Supplementary Note: Sequential mutation of a modelled 70-residue minibinder against a DNA methylase domain

The most distinctive feature of the site studied here was a phenylalanine near the end of a target helix, an exposed aromatic ring with a lysine just before it and a valine just after. The target was the DNA methylase adenine-specific domain-containing protein from Lactobacillales; enzymes of this class methylate adenine in DNA. All structures and verdicts below were computed from modelled interfaces, and nothing was measured.

Target sequence: MELQTLRDRLMALFVVESIHDLGAKLLECVLINDQQKMANYVKLIDGDLGTDYLQKIYQYYYADRENLGQDFTPISLAKLMGKFVEQEDPVKDLCAGSGALTIQSWCLNPHRQFICYEFDQNVIPFLLFNLAIRNIEGQVIHSDVLKQEVFKTFQLEKGERFSHVWIDQ

Starting binder sequence: GKEEKDKKLKKAVKEFFRANGLKDVEDLTDETSDKLIAKVKEKAGLQPSDTDGLLYFKKLVKNYPKLEQQ

Backbone model:
Amino acid sequence: MELQTLRDRLMALFVVESIHDLGAKLLECVLINDQQKMANYVKLIDGDLGTDYLQKIYQYYYADRENLGQDFTPISLAKLMGKFVEQEDPVKDLCAGSGALTIQSWCLNPHRQFICYEFDQNVIPFLLFNLAIRNIEGQVIHSDVLKQEVFKTFQLEKGERFSHVWIDQ
Amino acid sequence: GKEEKDKKLKKAVKEFFRANGLKDVEDLTDETSDKLIAKVKEKAGLQPSDTDGLLYFKKLVKNYPKLEQQ
């Protein structure tokens, strides 16, 4: 699916006038457990849960191109990384981004728990949404791992089809 | 320590790619990926469940051929 087609379909599905408002709608969707919107997204991507389609949106419209340290991981590299951690449980993703490594690890064994750490507040909604539509159990921790400072922890619990997501206080 | 494991990981990745005629990560199949991981963990003294060096391994493979790395 071409990037512009994906962008336009996401904007229609989440009813946003700018792609830059998508993150807020993704976060709202997972926190209220809007199963219809999550199911419609899965239909939009033809049920291809093995691919992180939101990574393209984040990389092109949200990421700072000057900071190449934000880890854009092609699917082939993410698959290899997933195999490297294949026997880990829970799987820890210390710089999760939109969840590309976690998704490939999930493809290999979907029954594990995942603990994702991410510093960038702007990517957190994309990460949470990607995990929730895969019914992943675990945590997303918005944190500065180097300073050992946790800003916010999100819990994900398995639902019937999509994870229930809440902020842990 | 970490420096010694990193040296072993680097050597293992380079030797594997050369021995199998691989130019970058796109040339890997599921089978050669499994063999690569088994080889690099063995060379670094890691058990299959050990994930030490994951980020360095990622950097090595991402940058392997060279040249116009992304």
């Amino acid at each position: 699916m071409e990037l512009q087609t994906l962008r336009d379909r996401l904007m229609a599905l989440f009813v946003v006038e700018s792609i830059h408002d998508l993150g807020a709608k993704l976060l709202e969707c997972v926190l209220i457990n809007d199963q219809q919107k999550m199911a419609n997204y899965v239909k939009l991507i033809d049920g291809d849960l093995g691919t992180d389609y939101l990574q393209k949106i984040y990389q092109y419209y949200y990421a700072d191109r000057e900071n190449l340290g934000q880890d854009f991981t092609p699917i082939s590299l993410a698959k290899l990384m997933g195999k490297f951690v294949e026997q880990e449980d829970p799987v820890k993703d210390l710089c999760a981004g939109s969840g590309a490594l976690t998704i490939q690890s999930w493809c290999l064994n979907p029954h594990r728990q995942f603990i994702c750490y991410e510093f960038d507040q702007n990517v957190i909604p994309f990460l949470l949404f990607n995990l929730a539509i895969r019914n992943i159990e675990g945590q997303v921790i918005h944190s500065d791992v180097l300073k050992q400072e946790v800003f916010k922890t999100f819990q994900l619990e398995k639902g019937e089809r999509f994870s229930h997501v809440w902020i842990d206080q | 320590g970490k420096e010694e494991k990193d040296k072993k990981l680097k050597k293992a990745v380079k030797e594997f790619f050369r021995a199998n005629g691989l130019k970058d990560v796109e040339d890997l199949t599921d089978e050669t990926s499994d063999k690569l991981i088994a080889k690099v963990k063995e060379k670094a003294g890691l058990q299959p469940s050990d994930t030490d060096g994951l980020l360095y391994f990622k950097k090595l493979v991402k940058n392997y051929p060279k040249l116009e790395q992304q």

The phenylalanine is Phe84 of the target, flanked by Lys83 and Val85. The same helical region presents Leu77, Leu80 and Met81, while Asp71, Phe72, Thr73 and Pro74 lie in or near a loop at one end. Leu94, Cys95, Tyr117, Val145, Leu146 and Gln148 form a neighboring, largely apolar surface. In the starting model the binder met this site with its second and third helices and the loops beside them. Each trial altered the best design so far, and its mutations were carried forward only if the calculation favored the result.

1. Leu55 to Phe was made in the binder's third helix. Leu55 had no steady contact with the target. The calculation favored the mutation, and Phe55 was carried forward. The new ring lay against target Leu94, Tyr117 and Val145. The pose also shifted: binder Val40, Leu46 and Pro48 now met Phe84, while Lys41 lost its hydrogen bond to the Phe84 backbone and Asp34 moved away from the like charge of Glu86. A large aromatic side chain probably suited this apolar and aromatic patch better than leucine did.

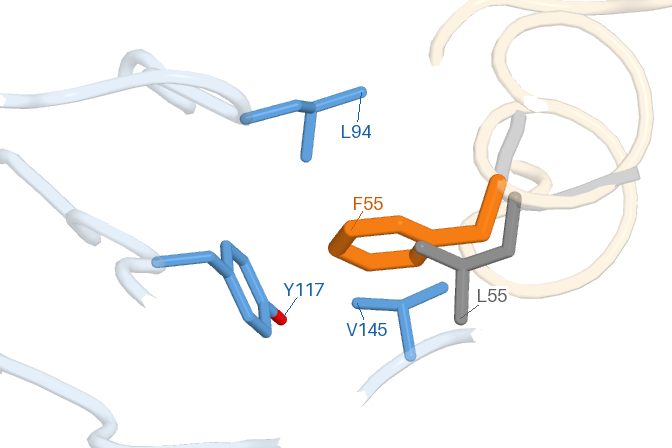
Leu55 to Phe, with the old side chain in gray, the new one in orange and target residues Leu94, Tyr117 and Val145 in blue; the old binder is laid onto the new pose. Each close-up shows one of several predicted models, with close polar atoms joined by dashes; some don't hold up in repeat predictions, and the text doesn't count them.

2. Three mutations were combined: Phe16 to Ala in the first helix, Val25 to Ala in a loop, and Lys58 to Phe in the third helix. Phe16 had no steady target contact, and Val25 touched Pro74 and Leu77. Lys58 lay against Leu77, Met81 and Cys95, and its side chain hydrogen-bonded to the backbone of Leu94. The set was favored and became the best design so far. Phe58 now sat among Thr73, Leu77, Met81, Cys95, Val145 and Leu146, and the backbone of Ala25 hydrogen-bonded to Ser76. An uncharged ring plausibly suits that mostly apolar pocket better than lysine, although the trial did not separate the three contributions.

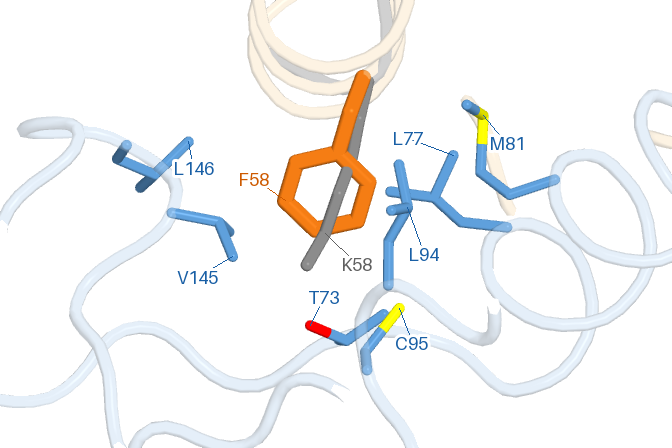
Lys58 to Phe, shown with target residues Thr73, Leu77, Met81, Leu94, Cys95, Val145 and Leu146.

3. The next trial joined Ala25 to Leu, Ile37 to Lys in the second helix, and Leu54 to Pro in the third. Ala25 offered its backbone hydrogen bond to Ser76, Ile37 covered Leu80, Lys83 and Phe84, and Leu54 covered Met81, Phe84 and Val85. The combination was strongly disfavored by the calculation, and the best design so far was kept. The model no longer placed the binder dependably, so no new contacts can be described. Proline tends to disrupt helices, which may have contributed, but the three mutations were not tested apart.

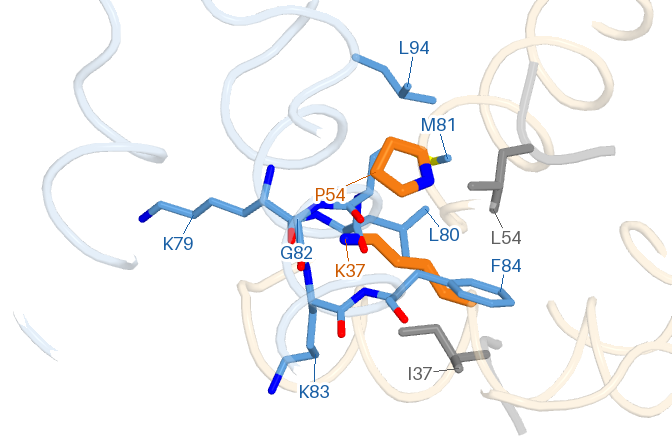
Leu54 to Pro and Ile37 to Lys, with the variant laid onto the earlier design's pose, near target residues Lys79, Leu80, Met81, Gly82, Lys83, Phe84 and Leu94.

4. Lys62 to Glu was tried alone, in the third helix. The lysine side chain hydrogen-bonded to the backbones of Asp71 and Phe72 and also lay against Asp71 and Leu77. The calculation disfavored the change, and Lys62 stayed. Glu62 kept only Leu77; elsewhere, Pro48 lost Val85 and Phe58 lost Leu146. The likely reason is charge, since glutamate would be repelled by the nearby Asp71 where lysine was attracted.

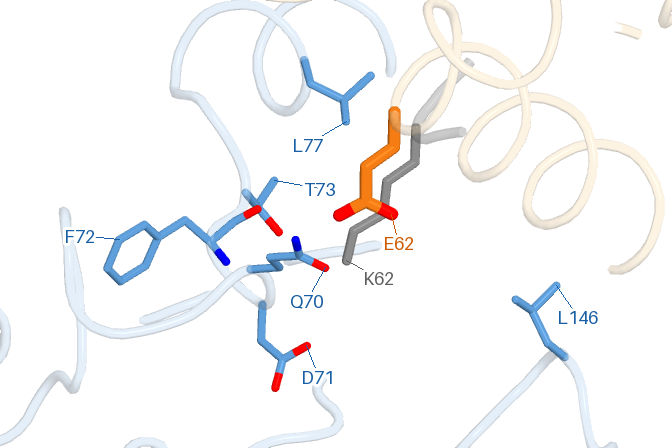
Lys62 to Glu, shown with target residues Gln70, Asp71, Phe72, Thr73, Leu77 and Leu146.

5. Leu28 to Ile, in a loop, was paired with Phe55 to Tyr. Leu28 rested on Leu80, and Phe55 touched Leu94, Tyr117, Val145 and Gln148. This pair was disfavored and was not carried forward. Ile28 made only faint contact with Ser76 and Leu80. Tyr55 moved onto Leu94, Cys95, Val145 and Leu146, giving up Tyr117 and Gln148. New hydrogen bonds appeared, from the Asp30 backbone to Lys83 and between Asp52 and Gln148, but Lys62 lost its bond to the Asp71 backbone. The added hydroxyl of tyrosine may have fitted the apolar patch less well, though Ile28 could equally have mattered.

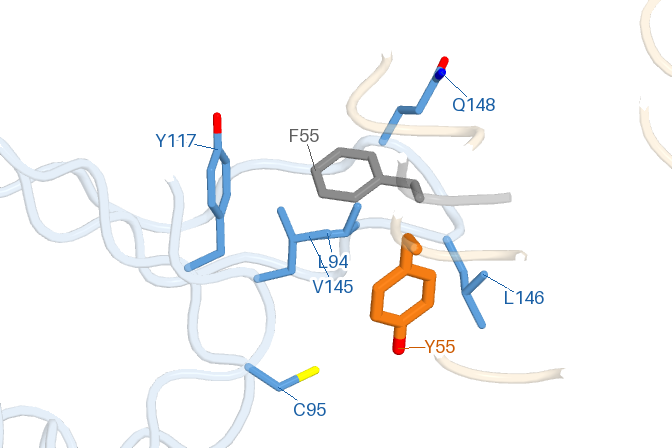
Phe55 to Tyr, shown with target residues Leu94, Cys95, Tyr117, Val145, Leu146 and Gln148.

6. Pro48 to His was a single loop mutation. Pro48 lay against Phe84, Val85 and Glu88. The calculation disfavored histidine here, leaving the best design so far unchanged. His48 retained Phe84 and Glu88 and gained a hydrogen bond to Glu88, but it lost Val85, and Val40 lost its contact with Phe84. The polar gain apparently did not repay the lost apolar contact.

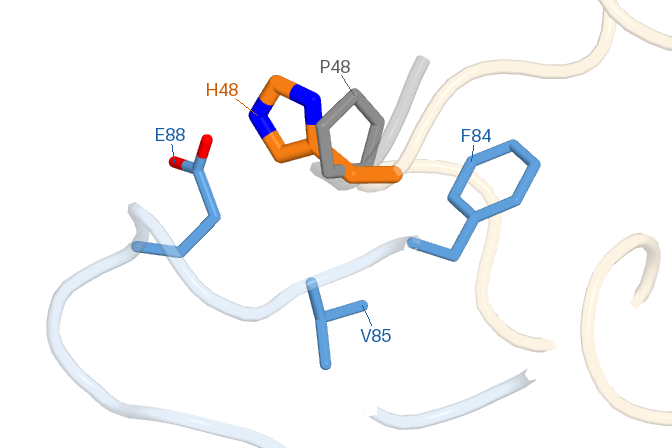
Pro48 to His, shown with target residues Phe84, Val85 and Glu88.

7. Glu26 to Asp, in a loop, was combined with Asp34 to Ser in the second helix. Glu26 touched Pro74, and Asp34 formed a salt bridge with Lys83. The pair was neither favored nor disfavored, and the earlier design was retained. Asp26 still met Pro74, while Ser34 made little contact with Lys83. Asp30, however, formed its own salt bridge with Lys83, which may have offset the loss of the charge at position 34.

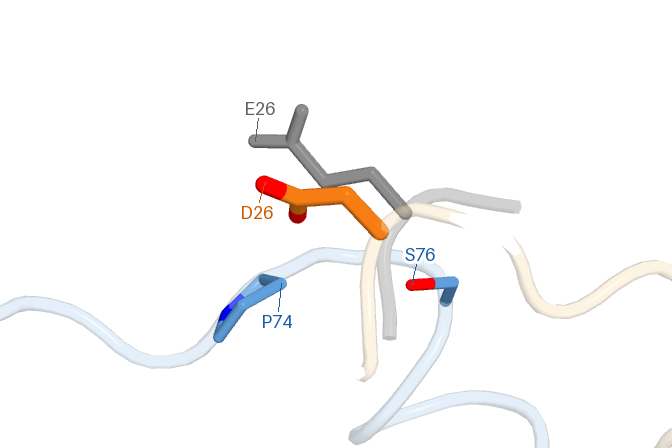
Glu26 to Asp, shown with target residues Pro74 and Ser76.

8. Ser49 to Met, in a loop, accompanied Lys59 to Leu in the third helix. Ser49 only brushed Glu88 and Lys92, and Lys59 lay against Leu146. The outcome was disfavored, so neither mutation was kept. Met49 made slight contact with Lys92, and Leu59 stayed on Leu146. Farther off, Pro48 lost Val85, Phe58 lost Leu146, and Lys62 no longer packed against Asp71. Contacts at the two mutated positions changed little and do not explain the result.

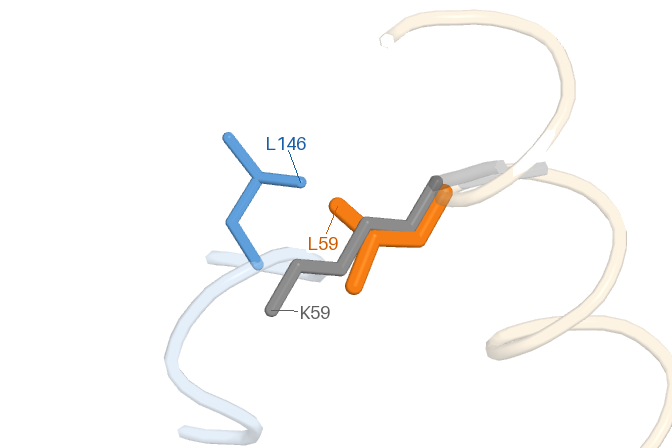
Lys59 to Leu, shown with target residue Leu146.

9. Leu36 to Tyr, in the second helix, was made together with Phe55 to Leu and Phe58 to Ile in the third. Leu36 touched Leu80. Phe55 lay on Leu94, Tyr117, Val145 and Gln148, and Phe58 filled the pocket formed by Thr73, Leu77, Met81, Cys95, Val145 and Leu146. The calculation strongly disfavored the trio, which was discarded. No trustworthy pose emerged from which to read contacts. Losing two aromatic rings at once may have weakened the predicted interface, but Tyr36 cannot be excluded as a cause.

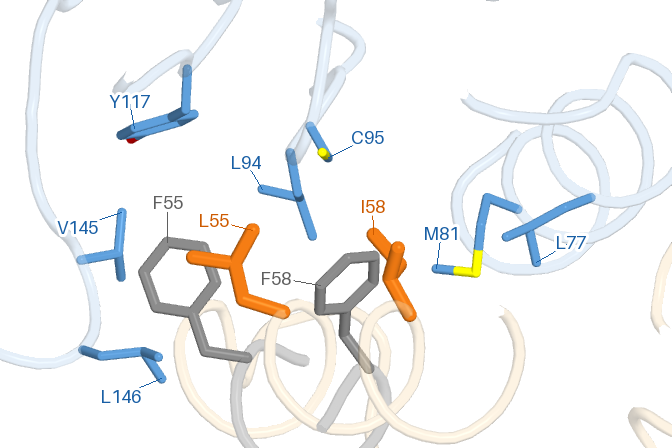
Phe58 to Ile and Phe55 to Leu, shown with target residues Leu77, Met81, Leu94, Cys95, Tyr117, Val145 and Leu146.

10. Ile37 to Val was combined with Phe55 to Tyr. Ile37 covered Leu80, Lys83 and Phe84; Phe55 met Leu94, Tyr117, Val145 and Gln148. Together they were disfavored, and the best design so far stood. Val37 kept only Phe84, and Tyr55 touched Cys95 and Leu146. Pro48 also lost Val85, and Lys62 lost its contacts with Asp71. Valine is smaller than isoleucine and may simply have covered less of the target, though the share due to Tyr55 is unknown.

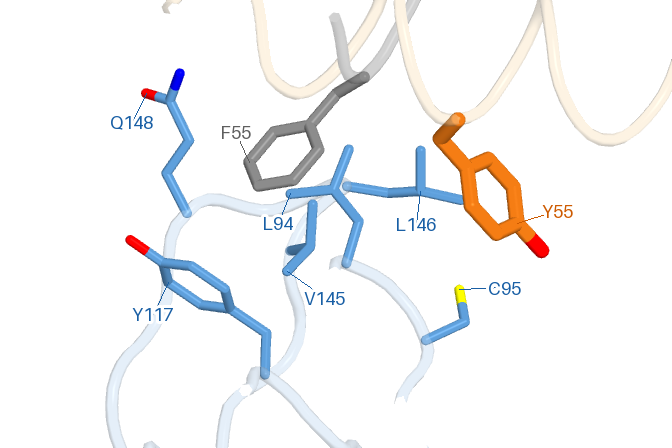
Phe55 to Tyr, shown with target residues Leu94, Cys95, Tyr117, Val145, Leu146 and Gln148.

11. Ser49 to Tyr and Phe57 to Tyr were introduced together. Ser49 had only light contact with Glu88 and Lys92, whereas Phe57, in the third helix, lay against Leu80 and Met81. The pair was strongly disfavored and was dropped. The modelled complex became too uncertain to assign contacts. A hydroxyl facing Leu80 and Met81 may have been unwelcome, but the bulk of Tyr49 might also have contributed.

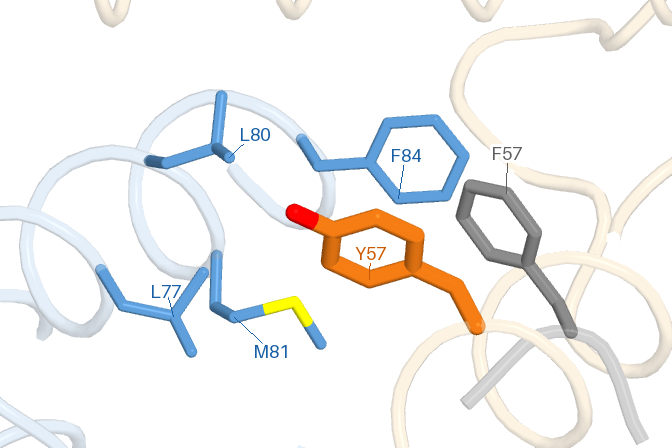
Phe57 to Tyr, shown with target residues Leu77, Leu80, Met81 and Phe84.

12. Phe57 to Trp was paired with Lys62 to Tyr. Phe57 covered Leu80 and Met81; the Lys62 side chain hydrogen-bonded to the backbones of Asp71 and Phe72 and touched Asp71 and Leu77. Again the calculation strongly disfavored the change, and both original residues remained. Neither new side chain could be placed with confidence. Tryptophan may have been too large for the space used by Phe57, although loss of the lysine charge near Asp71 is another possibility.

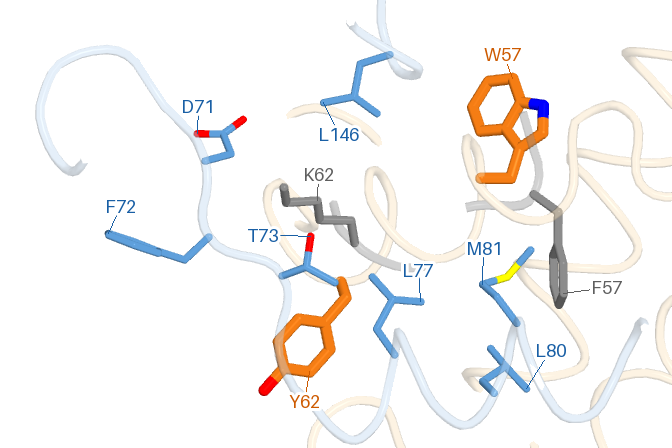
Lys62 to Tyr and Phe57 to Trp, with the variant laid onto the earlier design's pose, near target residues Asp71, Phe72, Thr73, Leu77, Leu80, Met81 and Leu146.

13. Phe55 to Pro and Phe58 to Tyr altered two neighboring parts of the third helix. Phe55 touched Leu94, Tyr117, Val145 and Gln148, while Phe58 met Thr73, Leu77, Met81, Cys95, Val145 and Leu146. The double mutation was strongly disfavored and went no further. Its binding pose was unreliable. Proline within the helix is a plausible cause, but the effect of Tyr58 was not isolated.

14. Val40 to Ala, in the second helix, was joined to Phe58 to Glu. Val40 rested on Phe84, and Phe58 occupied the pocket of Thr73, Leu77, Met81, Cys95, Val145 and Leu146. Strong disfavor followed, and the design was not adopted. The model offered no secure contacts for either replacement. Placing a negative charge in a mainly apolar pocket is a likely reason, with the smaller Ala40 a possible contributor.

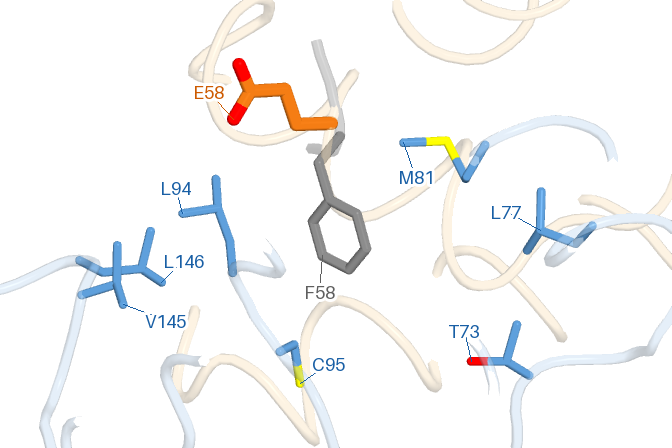
Phe58 to Glu, shown with target residues Thr73, Leu77, Met81, Leu94, Cys95, Val145 and Leu146.

15. Asp34 to Glu was combined with Lys62 to His. Asp34 held a salt bridge with Lys83; the Lys62 side chain hydrogen-bonded to the backbones of Asp71 and Phe72 and lay against Asp71 and Leu77. The calculation favored this pair, which became the best design so far. Glu34 kept the salt bridge and also packed against Lys83. His62 left Asp71 and Phe72 but touched Leu77 and Leu146, and Phe58 gained Leu94. The longer acidic side chain may have covered Lys83 better, but the gain cannot be divided between the two mutations.

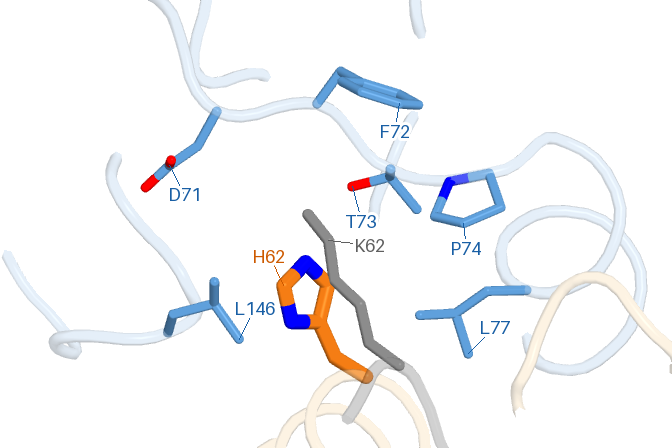
Lys62 to His, shown with target residues Asp71, Phe72, Thr73, Pro74, Leu77 and Leu146.

16. Leu28 to His, Phe58 to Asn and Lys59 to Ile were made together. Leu28 rested on Leu80, Lys59 on Leu146, and Phe58 among Thr73, Leu77, Met81, Leu94, Cys95, Val145 and Leu146. The set was strongly disfavored, and the parent design was kept. The interface could not be modelled with confidence. Polar asparagine was probably a poor substitute for a ring in this pocket, though the other two mutations may also have counted.

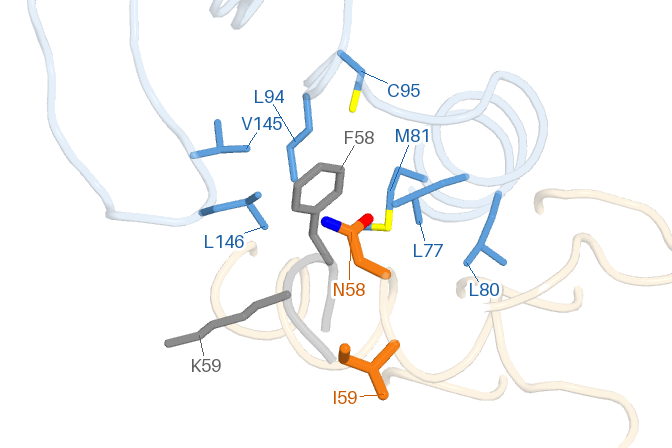
Phe58 to Asn and Lys59 to Ile, with the variant laid onto the earlier design's pose, near target residues Leu77, Leu80, Met81, Leu94, Cys95, Val145 and Leu146.

17. This trial comprised Glu26 to Asp, Phe58 to Tyr and His62 to Lys. Glu26 touched Pro74, His62 met Leu77 and Leu146, and Phe58 lay among Thr73, Leu77, Met81, Leu94, Cys95, Val145 and Leu146. The calculation disfavored the combination, which was set aside. Tyr58 gained a hydrogen bond to Thr73 but lost Leu94, Val145 and Leu146. Lys62 recovered a hydrogen bond to the Asp71 backbone, and Asp26 had only light contact with Pro74 and Ser76. Pro48 and Leu54 both lost Val85. Tyrosine's added polarity may have cost apolar contact, but the three effects remain entangled.

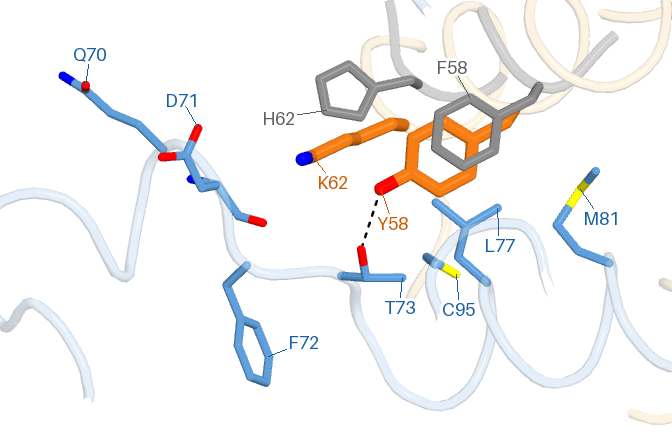
Phe58 to Tyr and His62 to Lys, shown with target residues Gln70, Asp71, Phe72, Thr73, Leu77, Met81 and Cys95.

18. Glu34 to Asp, Phe57 to Leu and Phe58 to Arg were tested as a set. Glu34 packed against Lys83 and formed a salt bridge with it; Phe57 covered Leu80, Met81 and Phe84; Phe58 filled its pocket from Thr73 and Leu77 across to Val145 and Leu146. The result was strongly disfavored, with no change to the best design so far. The predicted placement was not dependable. A charged arginine in that pocket is the likeliest problem, yet loss of the Phe57 ring may have added to it.

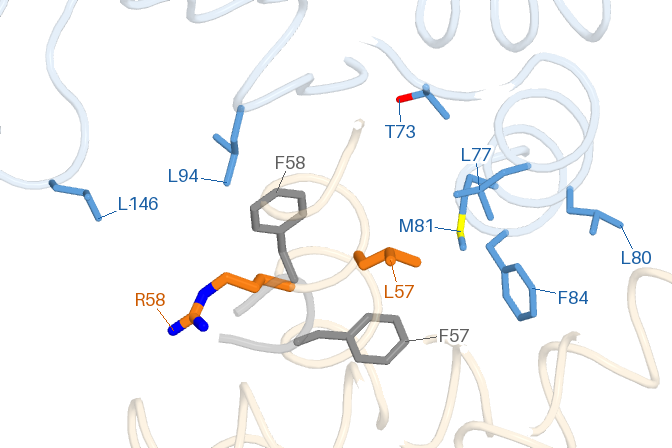
Phe58 to Arg and Phe57 to Leu, shown with target residues Thr73, Leu77, Leu80, Met81, Phe84, Leu94 and Leu146.

19. Leu28 to Met, Ile37 to Arg and Gln47 to Arg were combined. Leu28 lay on Leu80, Ile37 on Leu80, Lys83 and Phe84, and Gln47, in a loop, only grazed Phe84. The calculation strongly disfavored the trio, and none was retained. No reliable contacts could be assigned. Arg37 would probably have been repelled by Lys83, but the other mutations were not ruled out.

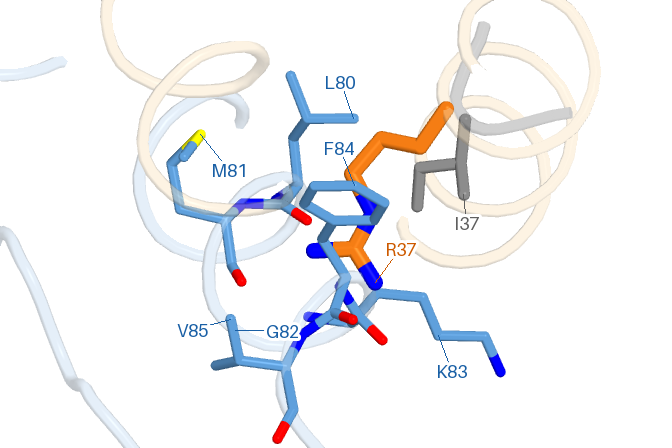
Ile37 to Arg, with the variant laid onto the earlier design's pose, near target residues Leu80, Met81, Gly82, Lys83, Phe84 and Val85.

The overall best design was therefore the one from trial 15. It differed from the start by Phe16 to Ala, Val25 to Ala, Asp34 to Glu, Leu55 to Phe, Lys58 to Phe and Lys62 to His. The calculation strongly favored it over the starting design, and its interface was modelled with confidence.

Best design sequence: GKEEKDKKLKKAVKEAFRANGLKDAEDLTDETSEKLIAKVKEKAGLQPSDTDGLFYFFKLVHNYPKLEQQ

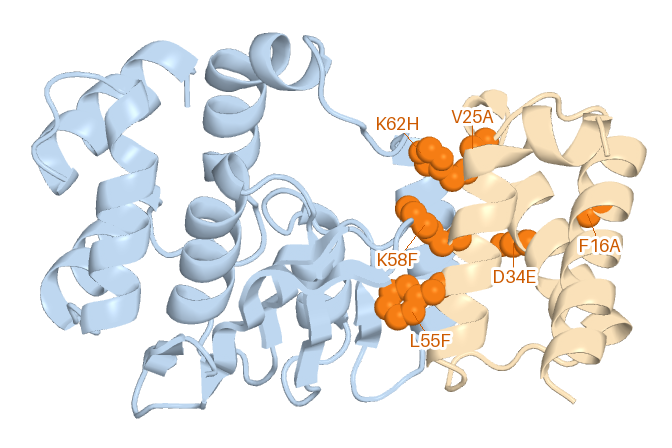
The whole final complex, with the target in pale blue, the binder in pale orange and the side chains that differ from the start as orange spheres.

What the predictions favored at this site was a broad apolar face on the binder's third helix, supported by the second helix and adjoining loops. Position 55 called for phenylalanine: its gain over leucine was seen in isolation, while tyrosine, leucine and proline appeared later only in disfavored combinations. Position 58 also appeared to need phenylalanine. Isoleucine, tyrosine, glutamate, asparagine and arginine all accompanied losses there, though never alone. Phe57 was best left in place, since tyrosine, tryptophan and leucine each occurred in strongly disfavored sets.

Around Leu80 and Phe84, the predictions favored keeping apolar Leu28, Leu36, Ile37 and Leu54; every replacement tried came in a disfavored combination. Pro48 was preferred to histidine in a direct test. At position 25, small alanine was compatible with a backbone hydrogen bond to Ser76.

Charge mattered at the edges. An acidic residue at position 34 suited Lys83, and glutamate was part of a favored pair, but serine in a neutral pair suggests that Asp30 can partly take over. At position 62, glutamate was disfavored on its own beside Asp71. Lysine and histidine both appeared in favored designs, so the choice between them remains uncertain.

The predictions therefore advise against charged or strongly polar side chains in the pocket around Leu77, Met81 and Leu146, added positive charge near Lys83, negative charge near Asp71, and proline within the third helix. Only the mutations at positions 55, 62 (to glutamate) and 48 were judged alone; the other lessons are best read as tendencies.